# Reading a nanobody interface on a terminase helical surface

Target, a terminase from Comamonadaceae (possibly one domain of it): MMNSPFMQHMARVSAEREAITSGGGPMSGSAYEMVLAQLYEHTQTLKAIQSVERKVEVKRGMLADYSAYLEGVLAADTGAADQVVTTLMVWHIDAASYDTALQLADYIVRHKLSLPDRFERNVATLLVEEFGEAALKGRMEPGEAGLILAKVAEMTDPLDAHDQARAKLYKAMGYALADRLQDAESDYKTLSLEQAQGAHALLTRALELHAQIGVKKDLERLERRVKELTPPDPST

Starting binder, a nanobody (VHH): EVQLVESGGGLVQTGDSLRLSCAASGSDAVFLSSAWFRQAPGKQRELVARVFIFGSKKYADFAKVRFTISRDTAKQTVYLQMSSLRPEDTAVYYCAVGFFGRLYWGQGTQVTVSS

Backbone model:
Amino acid sequence: MMNSPFMQHMARVSAEREAITSGGGPMSGSAYEMVLAQLYEHTQTLKAIQSVERKVEVKRGMLADYSAYLEGVLAADTGAADQVVTTLMVWHIDAASYDTALQLADYIVRHKLSLPDRFERNVATLLVEEFGEAALKGRMEPGEAGLILAKVAEMTDPLDAHDQARAKLYKAMGYALADRLQDAESDYKTLSLEQAQGAHALLTRALELHAQIGVKKDLERLERRVKELTPPDPST
Amino acid sequence: EVQLVESGGGLVQTGDSLRLSCAASGSDAVFLSSAWFRQAPGKQRELVARVFIFGSKKYADFAKVRFTISRDTAKQTVYLQMSSLRPEDTAVYYCAVGFFGRLYWGQGTQVTVSS
């Protein structure tokens, strides 16, 4: 039993202590092993679910079971190699729990932790692709997307990521800056010069990284908007 | 090619304020981030503040209360307002901008704070 405040406190304290003892090496200890066992059981439950939509709903209900453990590990801030932290980062993205996902991503990136082999991508590639995809598919609140994507870009800008994955992040950022995430049919006629120039630069870079990213019409419209807002040059 | 020119440094007394400016020239490019770094004699270069393309800001712990970064995109200029200056703020201050995986640096401006 269980999830009493006392048990949550003990889980947090134990996780913090085990992270300190593990240092920069592999995470170990009885609290870690208990949470790993729980992760295995939850993973089996998720594998039995066919519907992607139902899988996300169930996964969202599981996140709280890890909160105390994650708090303890983050408080210690030692960077011990940890399958729970890296898996839960991905689960928080899937469940649209972006504040917690960003906290875990910051920890993983600062300590250079690797994802489990089953994810088949390095951390930087996963971050730019999953956050970019989430924004483009409308899973982020439009008013929050720019800030979330900016934090991802800050973390990942110095890191190596697959070009096609990074192109998704830049496309999402361009659409966020141009207010297009909430209006798929935007003609960009209400943008300020700053918005139009910034979106144009971001989408241009996305196209350079991935020729099939699908932004050529957006770039044409943004170019028209920039021209509308720029006085004719009398010196030509 | 982006060129960055810092200005506003100089010799001041403890408690004074300074405003550093960094103007980008030779380009109308839009930057993902703009930042100020500093390097005191014998120390490694350290972040002071950064402003990101969507307006979010990050400050080093020593700067959170006393320094403010801001940006004027129409002038392609980033500013660092420094107040309550202390002798330990003595350093060369560098402007830096992030442009799609590249980091461009200015030549630096000296700030010296006398006791």

Terminases are best known as the motors that package viral DNA. Residues are numbered sequentially along each chain as shown, so the nanobody numbers do not follow an antibody numbering scheme.

The site is almost entirely helical. One part is largely nonpolar: Gly146, Leu147, Ala150, Met173, Ala176 and Leu177. Another is acidic, with Glu154 and Asp157, and Glu194 adds a further negative charge. A third includes Tyr170, Ala201, Leu202 and Arg205. All of these belong to the target.

In the starting binder, Phe54 in CDR2 covers much of the first part, and Phe52 lies against Ala150 and Glu154. Ile53 meets Leu177, while Lys58 forms a salt bridge with Glu154. In the framework, Arg71 pairs with Glu194, which Thr73 also contacts. Val30 in CDR1 meets Gln197 and Gly198, and Phe100 in CDR3 covers the third part.

Both the structures and the verdicts on binding here are computed from predicted models, not measured at the bench.

## The Tyr170 and Leu147 surfaces

Trial 1 makes the substitution F100H. Phe100, in the binder's CDR3, rests against the target's Tyr170, Ala201, Leu202 and Arg205. The change is predicted to be harmful, so the incumbent stays as it is. The model does not place His100 reliably, so its new contacts can't be read. A likely reason is polarity: histidine keeps an aromatic ring, but a more polar one than phenylalanine's, on a surface that offers much nonpolar contact.

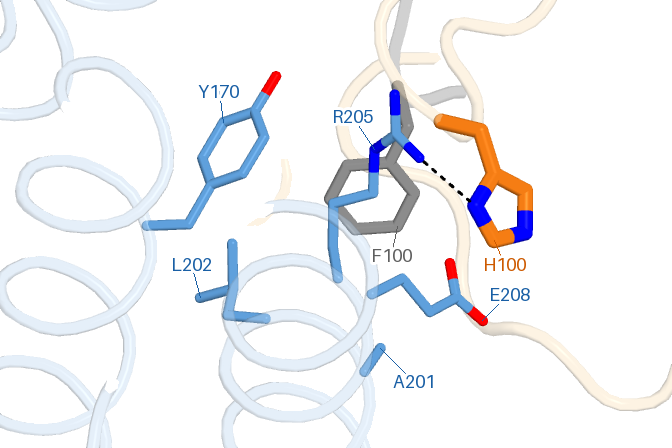
Close-up of F100H near target residues Tyr170, Ala201, Leu202, Arg205 and Glu208, with the old side chain in gray, the new one in orange and the target in blue. In every panel, a dashed line is a polar contact in that particular model; the text follows the consensus of the predictions, so the two can differ.

Trial 2 turns to CDR2 with S56Y. Ser56 is a small side chain that makes only light contact with the target's Leu147. This substitution is expected to help a great deal, and the design carrying Tyr56 becomes the incumbent. Tyr56 now lies against Leu147, Ala150 and Lys151. The probable gain is size: a large aromatic side chain covers surface that serine is too short to reach.

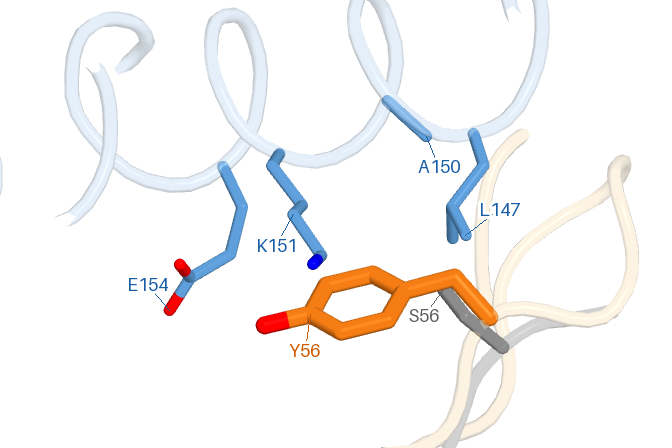
Close-up of S56Y with target residues Leu147, Ala150, Lys151 and Glu154.

## CDR3 and CDR1 near Asp157 and Leu202

Trial 3 pairs two CDR3 substitutions, F99Y and G101L. Phe99 has no lasting contact with the target, and Gly101 only grazes Asp157. Together they are predicted to be harmful, and the incumbent is kept. Yet both new residues gain contact, Tyr99 with Ala201 and Leu101 with Asp157. More contact is evidently not enough here. One possible reason is that leucine, being nonpolar, has nothing to offer the charge on Asp157, but the pair can't be split to test this.

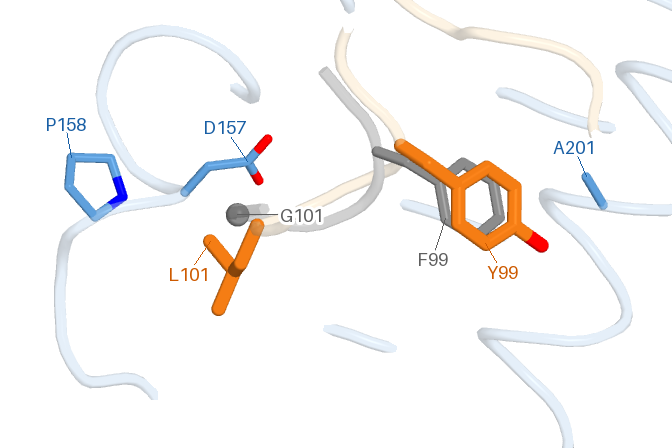
Close-up of F99Y and G101L with target residues Asp157, Pro158 and Ala201.

Trial 4 combines L32S in CDR1 with F100M in CDR3. In the incumbent, Leu32 contacts the target's Leu202, and Phe100 covers Tyr170, Leu202 and Arg205. The pair is expected to hurt badly, so neither substitution is carried forward. Neither new side chain has a dependable position in the model, which leaves no contacts to compare. Both changes do remove nonpolar bulk or aromatic character, and that may be the cause, though the share of each is unknown.

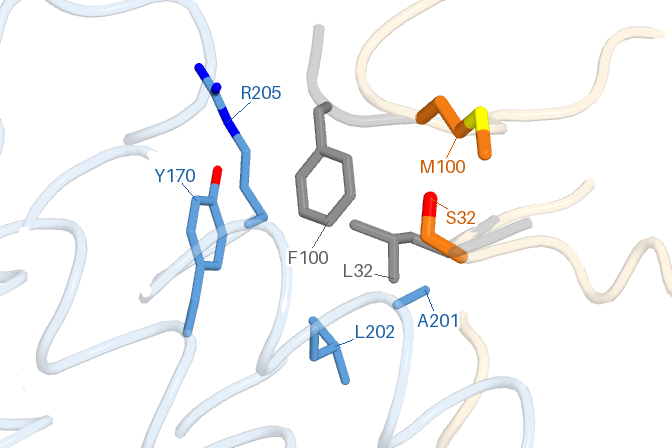
Close-up of L32S and F100M, laid onto the earlier design's pose, with target residues Tyr170, Ala201, Leu202 and Arg205.

## The acidic patch, Glu154 and Asp157

Trial 5 pairs Y56N in CDR2 with G98R in CDR3. Tyr56 lies against Leu147, Ala150 and Lys151, while Gly98 has no steady contact with the target. The pair is predicted to be very helpful, and Asn56 and Arg98 both enter the incumbent.

Asn56 keeps only Leu147. Arg98 contacts both Glu154 and Asp157 and forms salt bridges with them. Elsewhere in the binder, Ser33 gains a hydrogen bond to Glu154, and Arg50 gains contact and a salt bridge with the same residue. Some contacts go: Val30 with Gln197, Leu32 with Leu202, and the packing of Lys58 against Glu154. The natural inference is charge, with a positive side chain now facing two negative ones. Whether Asn56 helps or merely does no harm can't be told from this pair.

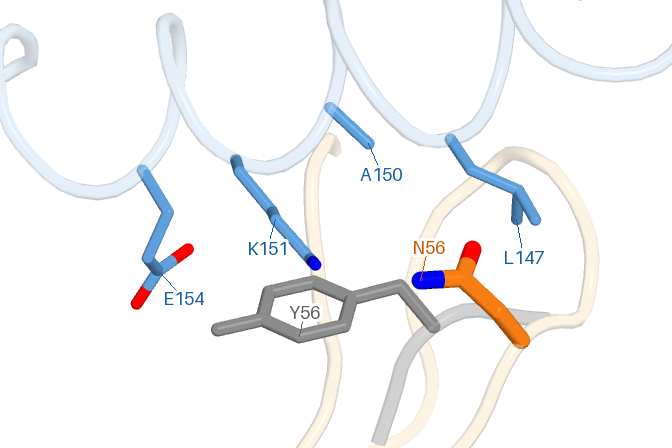
Close-up of Y56N with target residues Leu147, Ala150, Lys151 and Glu154.

Trial 6 tests R50K in CDR2 with R102S in CDR3. Arg50 contacts Glu154 and forms a salt bridge with it; Arg102 just reaches Asp157. The pair is predicted to be harmless, with no real change in either direction, and the incumbent stands. Lys50 keeps both the contact and the salt bridge, and Ser102 still touches Asp157 only lightly. The result fits the chemistry, since lysine preserves the positive charge at position 50.

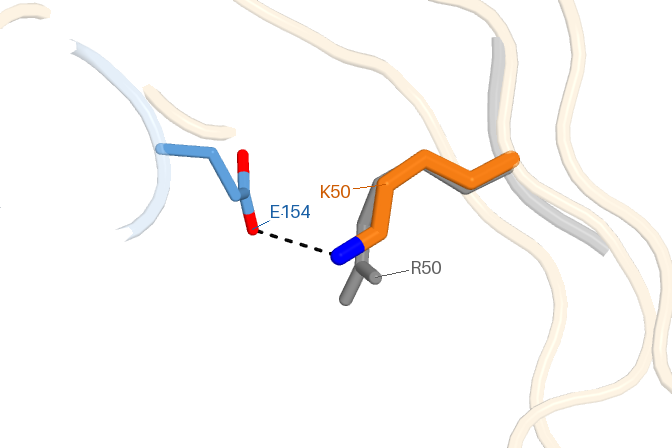
Close-up of R50K with target residue Glu154.

## CDR2 over Leu147, Leu177 and Leu202

Trial 7 makes I53L and N56Q, both in CDR2. Ile53 touches the target's Leu177 and Leu202, and Asn56 touches Leu147. This pair is expected to hurt, and the incumbent is retained. The new side chains keep the very same partners. The one recorded loss is indirect: the binder's Phe54 gives up its contact with Ala150. That may contribute, but the contacts don't really explain the result.

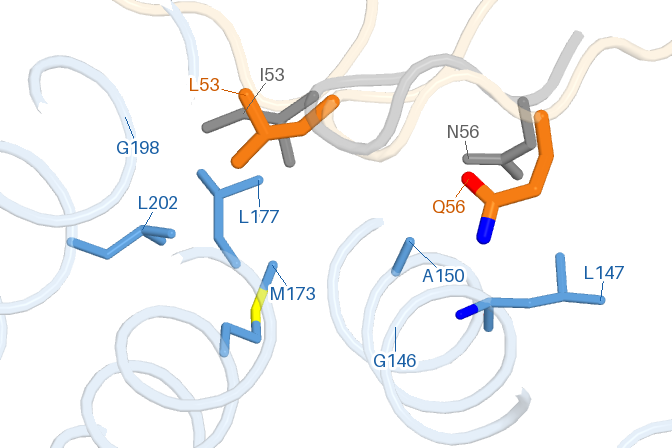
Close-up of I53L and N56Q with target residues Gly146, Leu147, Ala150, Met173, Leu177, Gly198 and Leu202.

Trial 8 brings I53L back, this time with F52L. Phe52 lies against Ala150 and Glu154, and Ile53 against Leu177 and Leu202. Here the pair is predicted to be helpful, a plain gain, and Leu52 and Leu53 join the incumbent.

Leu52 contacts Ala150, Lys151 and Glu154, while Leu53 keeps only Leu202. Phe54 adds Leu147 to its partners, and the side chain of Asn56 now hydrogen-bonds to the backbone of Leu147. The salt bridge between Arg71 and Glu194 disappears. Leucine is smaller than phenylalanine but still nonpolar, so it may simply suit position 52 better. The credit still belongs to the pair.

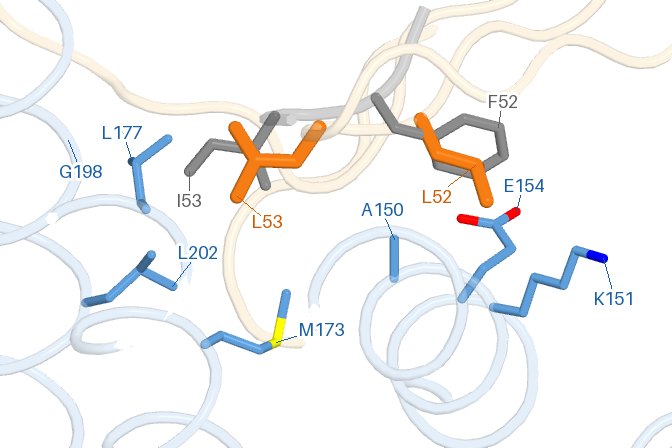
Close-up of F52L and I53L with target residues Ala150, Lys151, Glu154, Met173, Leu177, Gly198 and Leu202.

## CDR1 and CDR2 across the helices

Trial 9 is a single CDR1 substitution, D28N. Asp28 makes slight contact with the target's Gln197. The change is expected to be neutral, and Asp28 remains in the incumbent. Asn28 has no steady contact at all. With so little interaction there to begin with, removing the charge probably has little to disturb.

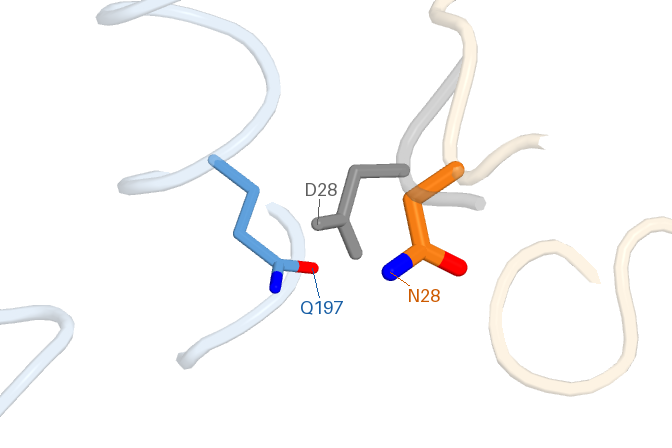
Close-up of D28N with target residue Gln197.

Trial 10 makes F54L in CDR2. Phe54 spans the target's Gly146, Leu147, Ala150, Met173, Ala176 and Leu177. On its own, this substitution is predicted to be very harmful, so Phe54 stays. Leu54 still reaches Gly146, Ala150, Met173 and Leu177, but loses Leu147 and Ala176. Other losses follow: the Ser33 hydrogen bond to Glu154, Arg50's packing against Glu154, and Leu52's contact with Lys151. The Arg71 salt bridge with Glu194 returns, without rescuing the prediction. Leucine is nonpolar too, so the likely shortfall is the size and breadth of the aromatic ring.

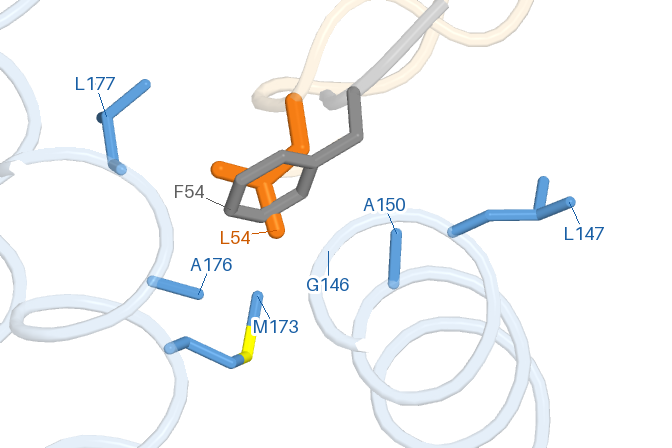
Close-up of F54L with target residues Gly146, Leu147, Ala150, Met173, Ala176 and Leu177.

Trial 11 joins L32Y in CDR1 to R50H in CDR2. Leu32 now sits against Asp157, and Arg50 holds Glu154 through contact and a salt bridge. The pair is expected to hurt severely, and the incumbent is unchanged.

Tyr32 looks good on paper, with a hydrogen bond to Asp157 and contact with both Asp157 and Leu202. His50 keeps contact and a hydrogen bond with Glu154, but the salt bridge is gone. Phe31 picks up Gly198 and Ala201, while Val30 loses Ala201 and Phe54 loses Ala150 and Met173. A plausible factor is that histidine carries positive charge less reliably than arginine, although Tyr32 can't be cleared of blame.

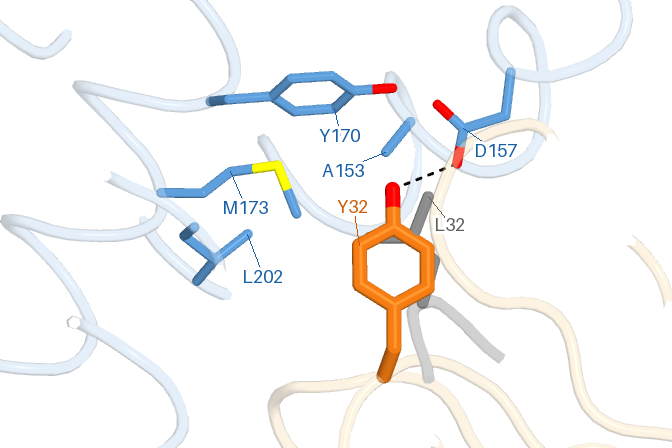
Close-up of L32Y with target residues Ala153, Asp157, Tyr170, Met173 and Leu202.

Trial 12 makes V30I in CDR1. Val30 touches the target's Ala201. The change is predicted to be harmless, with no clear gain, so valine is kept. Ile30 holds Ala201 and adds Gly198. The two side chains are both nonpolar and close in size, which probably explains the small effect.

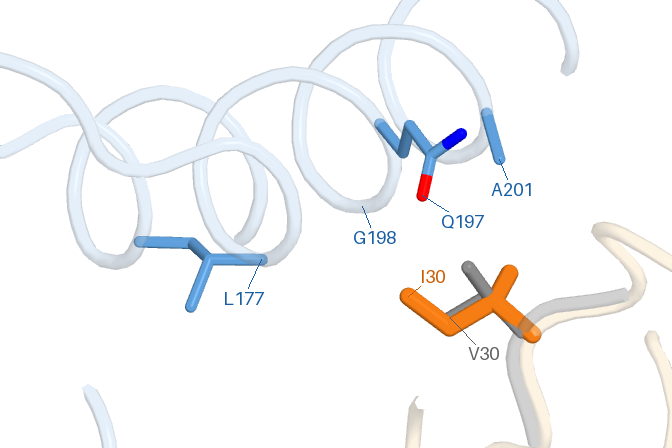
Close-up of V30I with target residues Leu177, Gln197, Gly198 and Ala201.

Trial 13 pairs D28V in CDR1 with N56Q in CDR2. Asp28 only skims Gln197; Asn56 contacts Leu147 and hydrogen-bonds to its backbone through its side chain. Once more the expected effect is negligible, and the incumbent holds. Val28 finds no steady contact, but Gln56 keeps both the contact and the hydrogen bond. Ala29 gains Gln197, and Phe54 loses Met173. Glutamine carries the same amide group as asparagine, which likely accounts for the preserved bond.

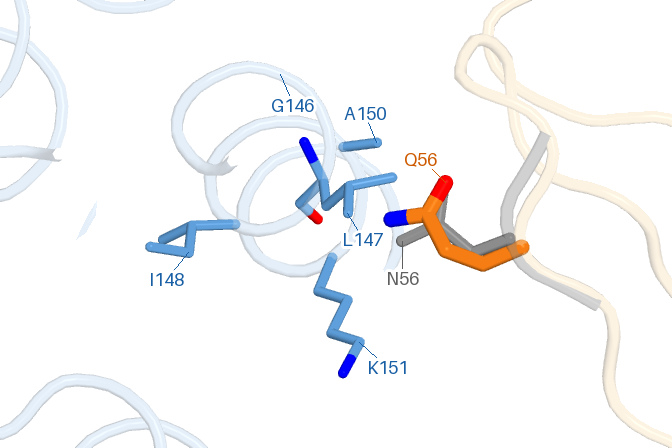
Close-up of N56Q with target residues Gly146, Leu147, Ile148, Ala150 and Lys151.

## CDR3 and its CDR2 partners

Trial 14 combines L52F in CDR2 with F100L in CDR3. Leu52 contacts Ala150, Lys151 and Glu154, and Phe100 contacts Tyr170, Leu202 and Arg205. This pair is predicted to be very harmful and is not adopted. Phe52 retains only Glu154, and Leu100 loses Leu202. Contacts also vanish between Val30 and Ala201, Leu53 and Leu202, and Phe54 and Leu147. Leucine at 100 is smaller and has no ring, a likely weakness, but the return of Phe52 may matter just as much.

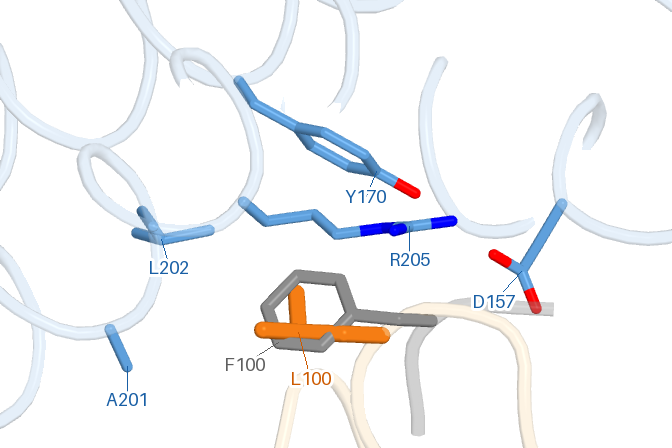
Close-up of F100L with target residues Asp157, Tyr170, Ala201, Leu202 and Arg205.

Trial 15 isolates position 98 with R98Y. Arg98 forms salt bridges with the target's Glu154 and Asp157 and packs against Asp157. The substitution is expected to hurt badly, and Arg98 stays in the incumbent. Tyr98 still leans on Asp157, but both salt bridges are lost, along with the Ser33 hydrogen bond to Glu154. The inference is direct: tyrosine brings bulk but no positive charge to an acidic patch.

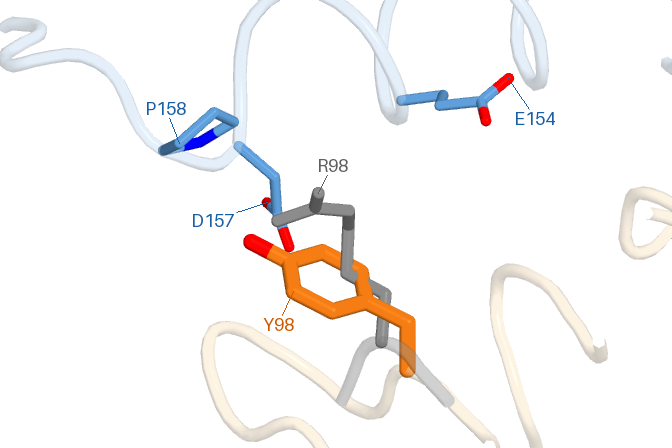
Close-up of R98Y with target residues Glu154, Asp157 and Pro158.

Trial 16 changes two positions already seen, with F54A in CDR2 and R98H in CDR3. Phe54 covers the nonpolar stretch from Gly146 to Leu177, and Arg98 engages Glu154 and Asp157. Together the substitutions are predicted to be very harmful, and the incumbent survives. Ala54 has only faint contact with Gly146, Leu147 and Ala150. His98 touches Asp157 without a salt bridge. The hydrogen bonds from Ser33 to Glu154 and from Asn56 to the backbone of Leu147 are also lost. Lost bulk at 54 and weakened charge at 98 both offer likely reasons, in unknown proportion.

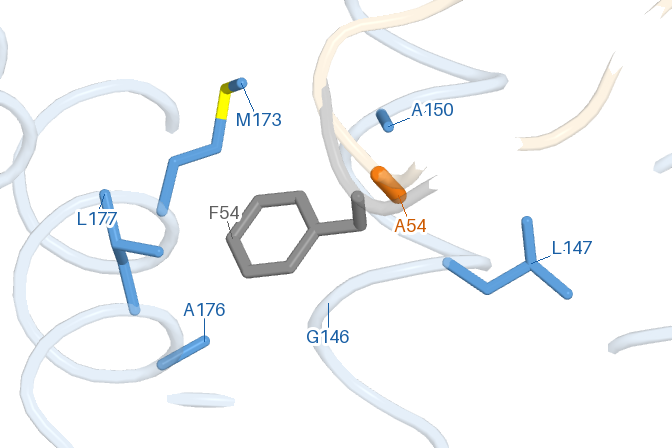
Close-up of F54A with target residues Gly146, Leu147, Ala150, Met173, Ala176 and Leu177.

Trial 17 pairs L52R in CDR2 with F100I in CDR3. Leu52 meets Ala150, Lys151 and Glu154; Phe100 meets Tyr170, Leu202 and Arg205. The outlook is again very harmful, and the incumbent keeps both residues. Arg52 holds all of leucine's contacts and adds a salt bridge with Glu154, yet Arg98 loses its own salt bridge with that residue. Ile100 gives up Leu202, as does Leu53, while Leu32 gains Ala153. Perhaps the two arginines compete for one glutamate, so that the new charge adds little; the loss of the ring at 100 is a second suspect.

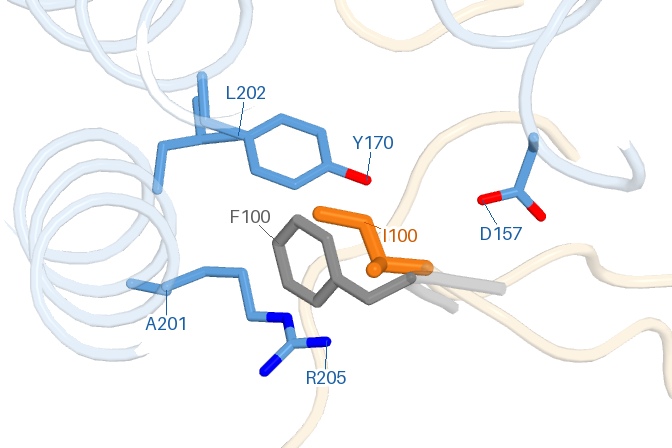
Close-up of F100I with target residues Asp157, Tyr170, Ala201, Leu202 and Arg205.

## The assembled interface

The best design overall is the incumbent set in trial 8. It differs from the start by F52L, I53L, S56N and G98R, and it is predicted to bind far better than the starting design.

Final binder: EVQLVESGGGLVQTGDSLRLSCAASGSDAVFLSSAWFRQAPGKQRELVARVLLFGNKKYADFAKVRFTISRDTAKQTVYLQMSSLRPEDTAVYYCAVRFFGRLYWGQGTQVTVSS

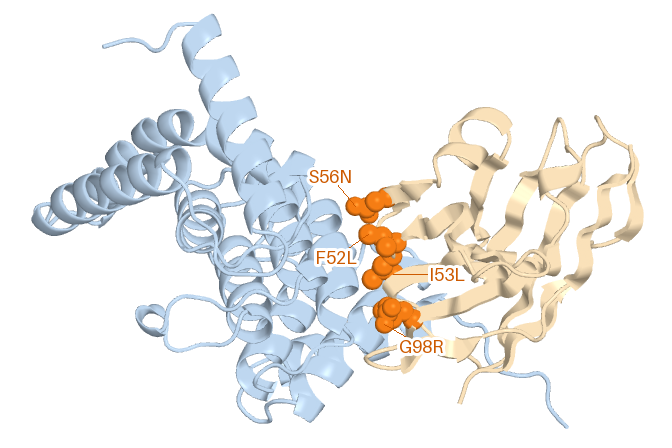
The whole final complex, with the target in pale blue, the binder in pale orange and the side chains that differ from the start as orange spheres.

## What this target wants from a binder

The predictions favor a large aromatic side chain at position 54, over Gly146, Leu147, Ala150, Met173, Ala176 and Leu177. Leucine alone is predicted to fall well short there, and alanine appears in a losing pair.

They favor arginine at 98, facing Glu154 and Asp157. Tyrosine alone is expected to be much worse, and histidine also loses, though alongside F54A. At 50, a dependable positive charge seems right: lysine passes in a neutral pair, while histidine sits in a harmful one.

Position 100 looks best as phenylalanine, against Tyr170, Leu202 and Arg205. Histidine alone is predicted to hurt; methionine, leucine and isoleucine all lose too, but always with a second substitution.

Position 56 is more forgiving. Tyrosine improves on serine by itself, and asparagine belongs to the best design, where it bonds to the backbone of Leu147. Glutamine is tolerated in that design, though it was part of a losing pair earlier. Leucines at 52 and 53 are favored as a pair, and their separate merits remain open. Leu32 is best left alone for now, since both pairs that change it lose. Positions 28 and 30 tolerate the modest changes tried.

What to avoid, then, is trimming the aromatic residues at 54 and 100, or giving up the positive charge opposite Glu154 and Asp157. It is also unwise to judge a substitution by added contacts alone: Leu101, Tyr32 and Arg52 all gain some, and all appear in designs predicted to be worse.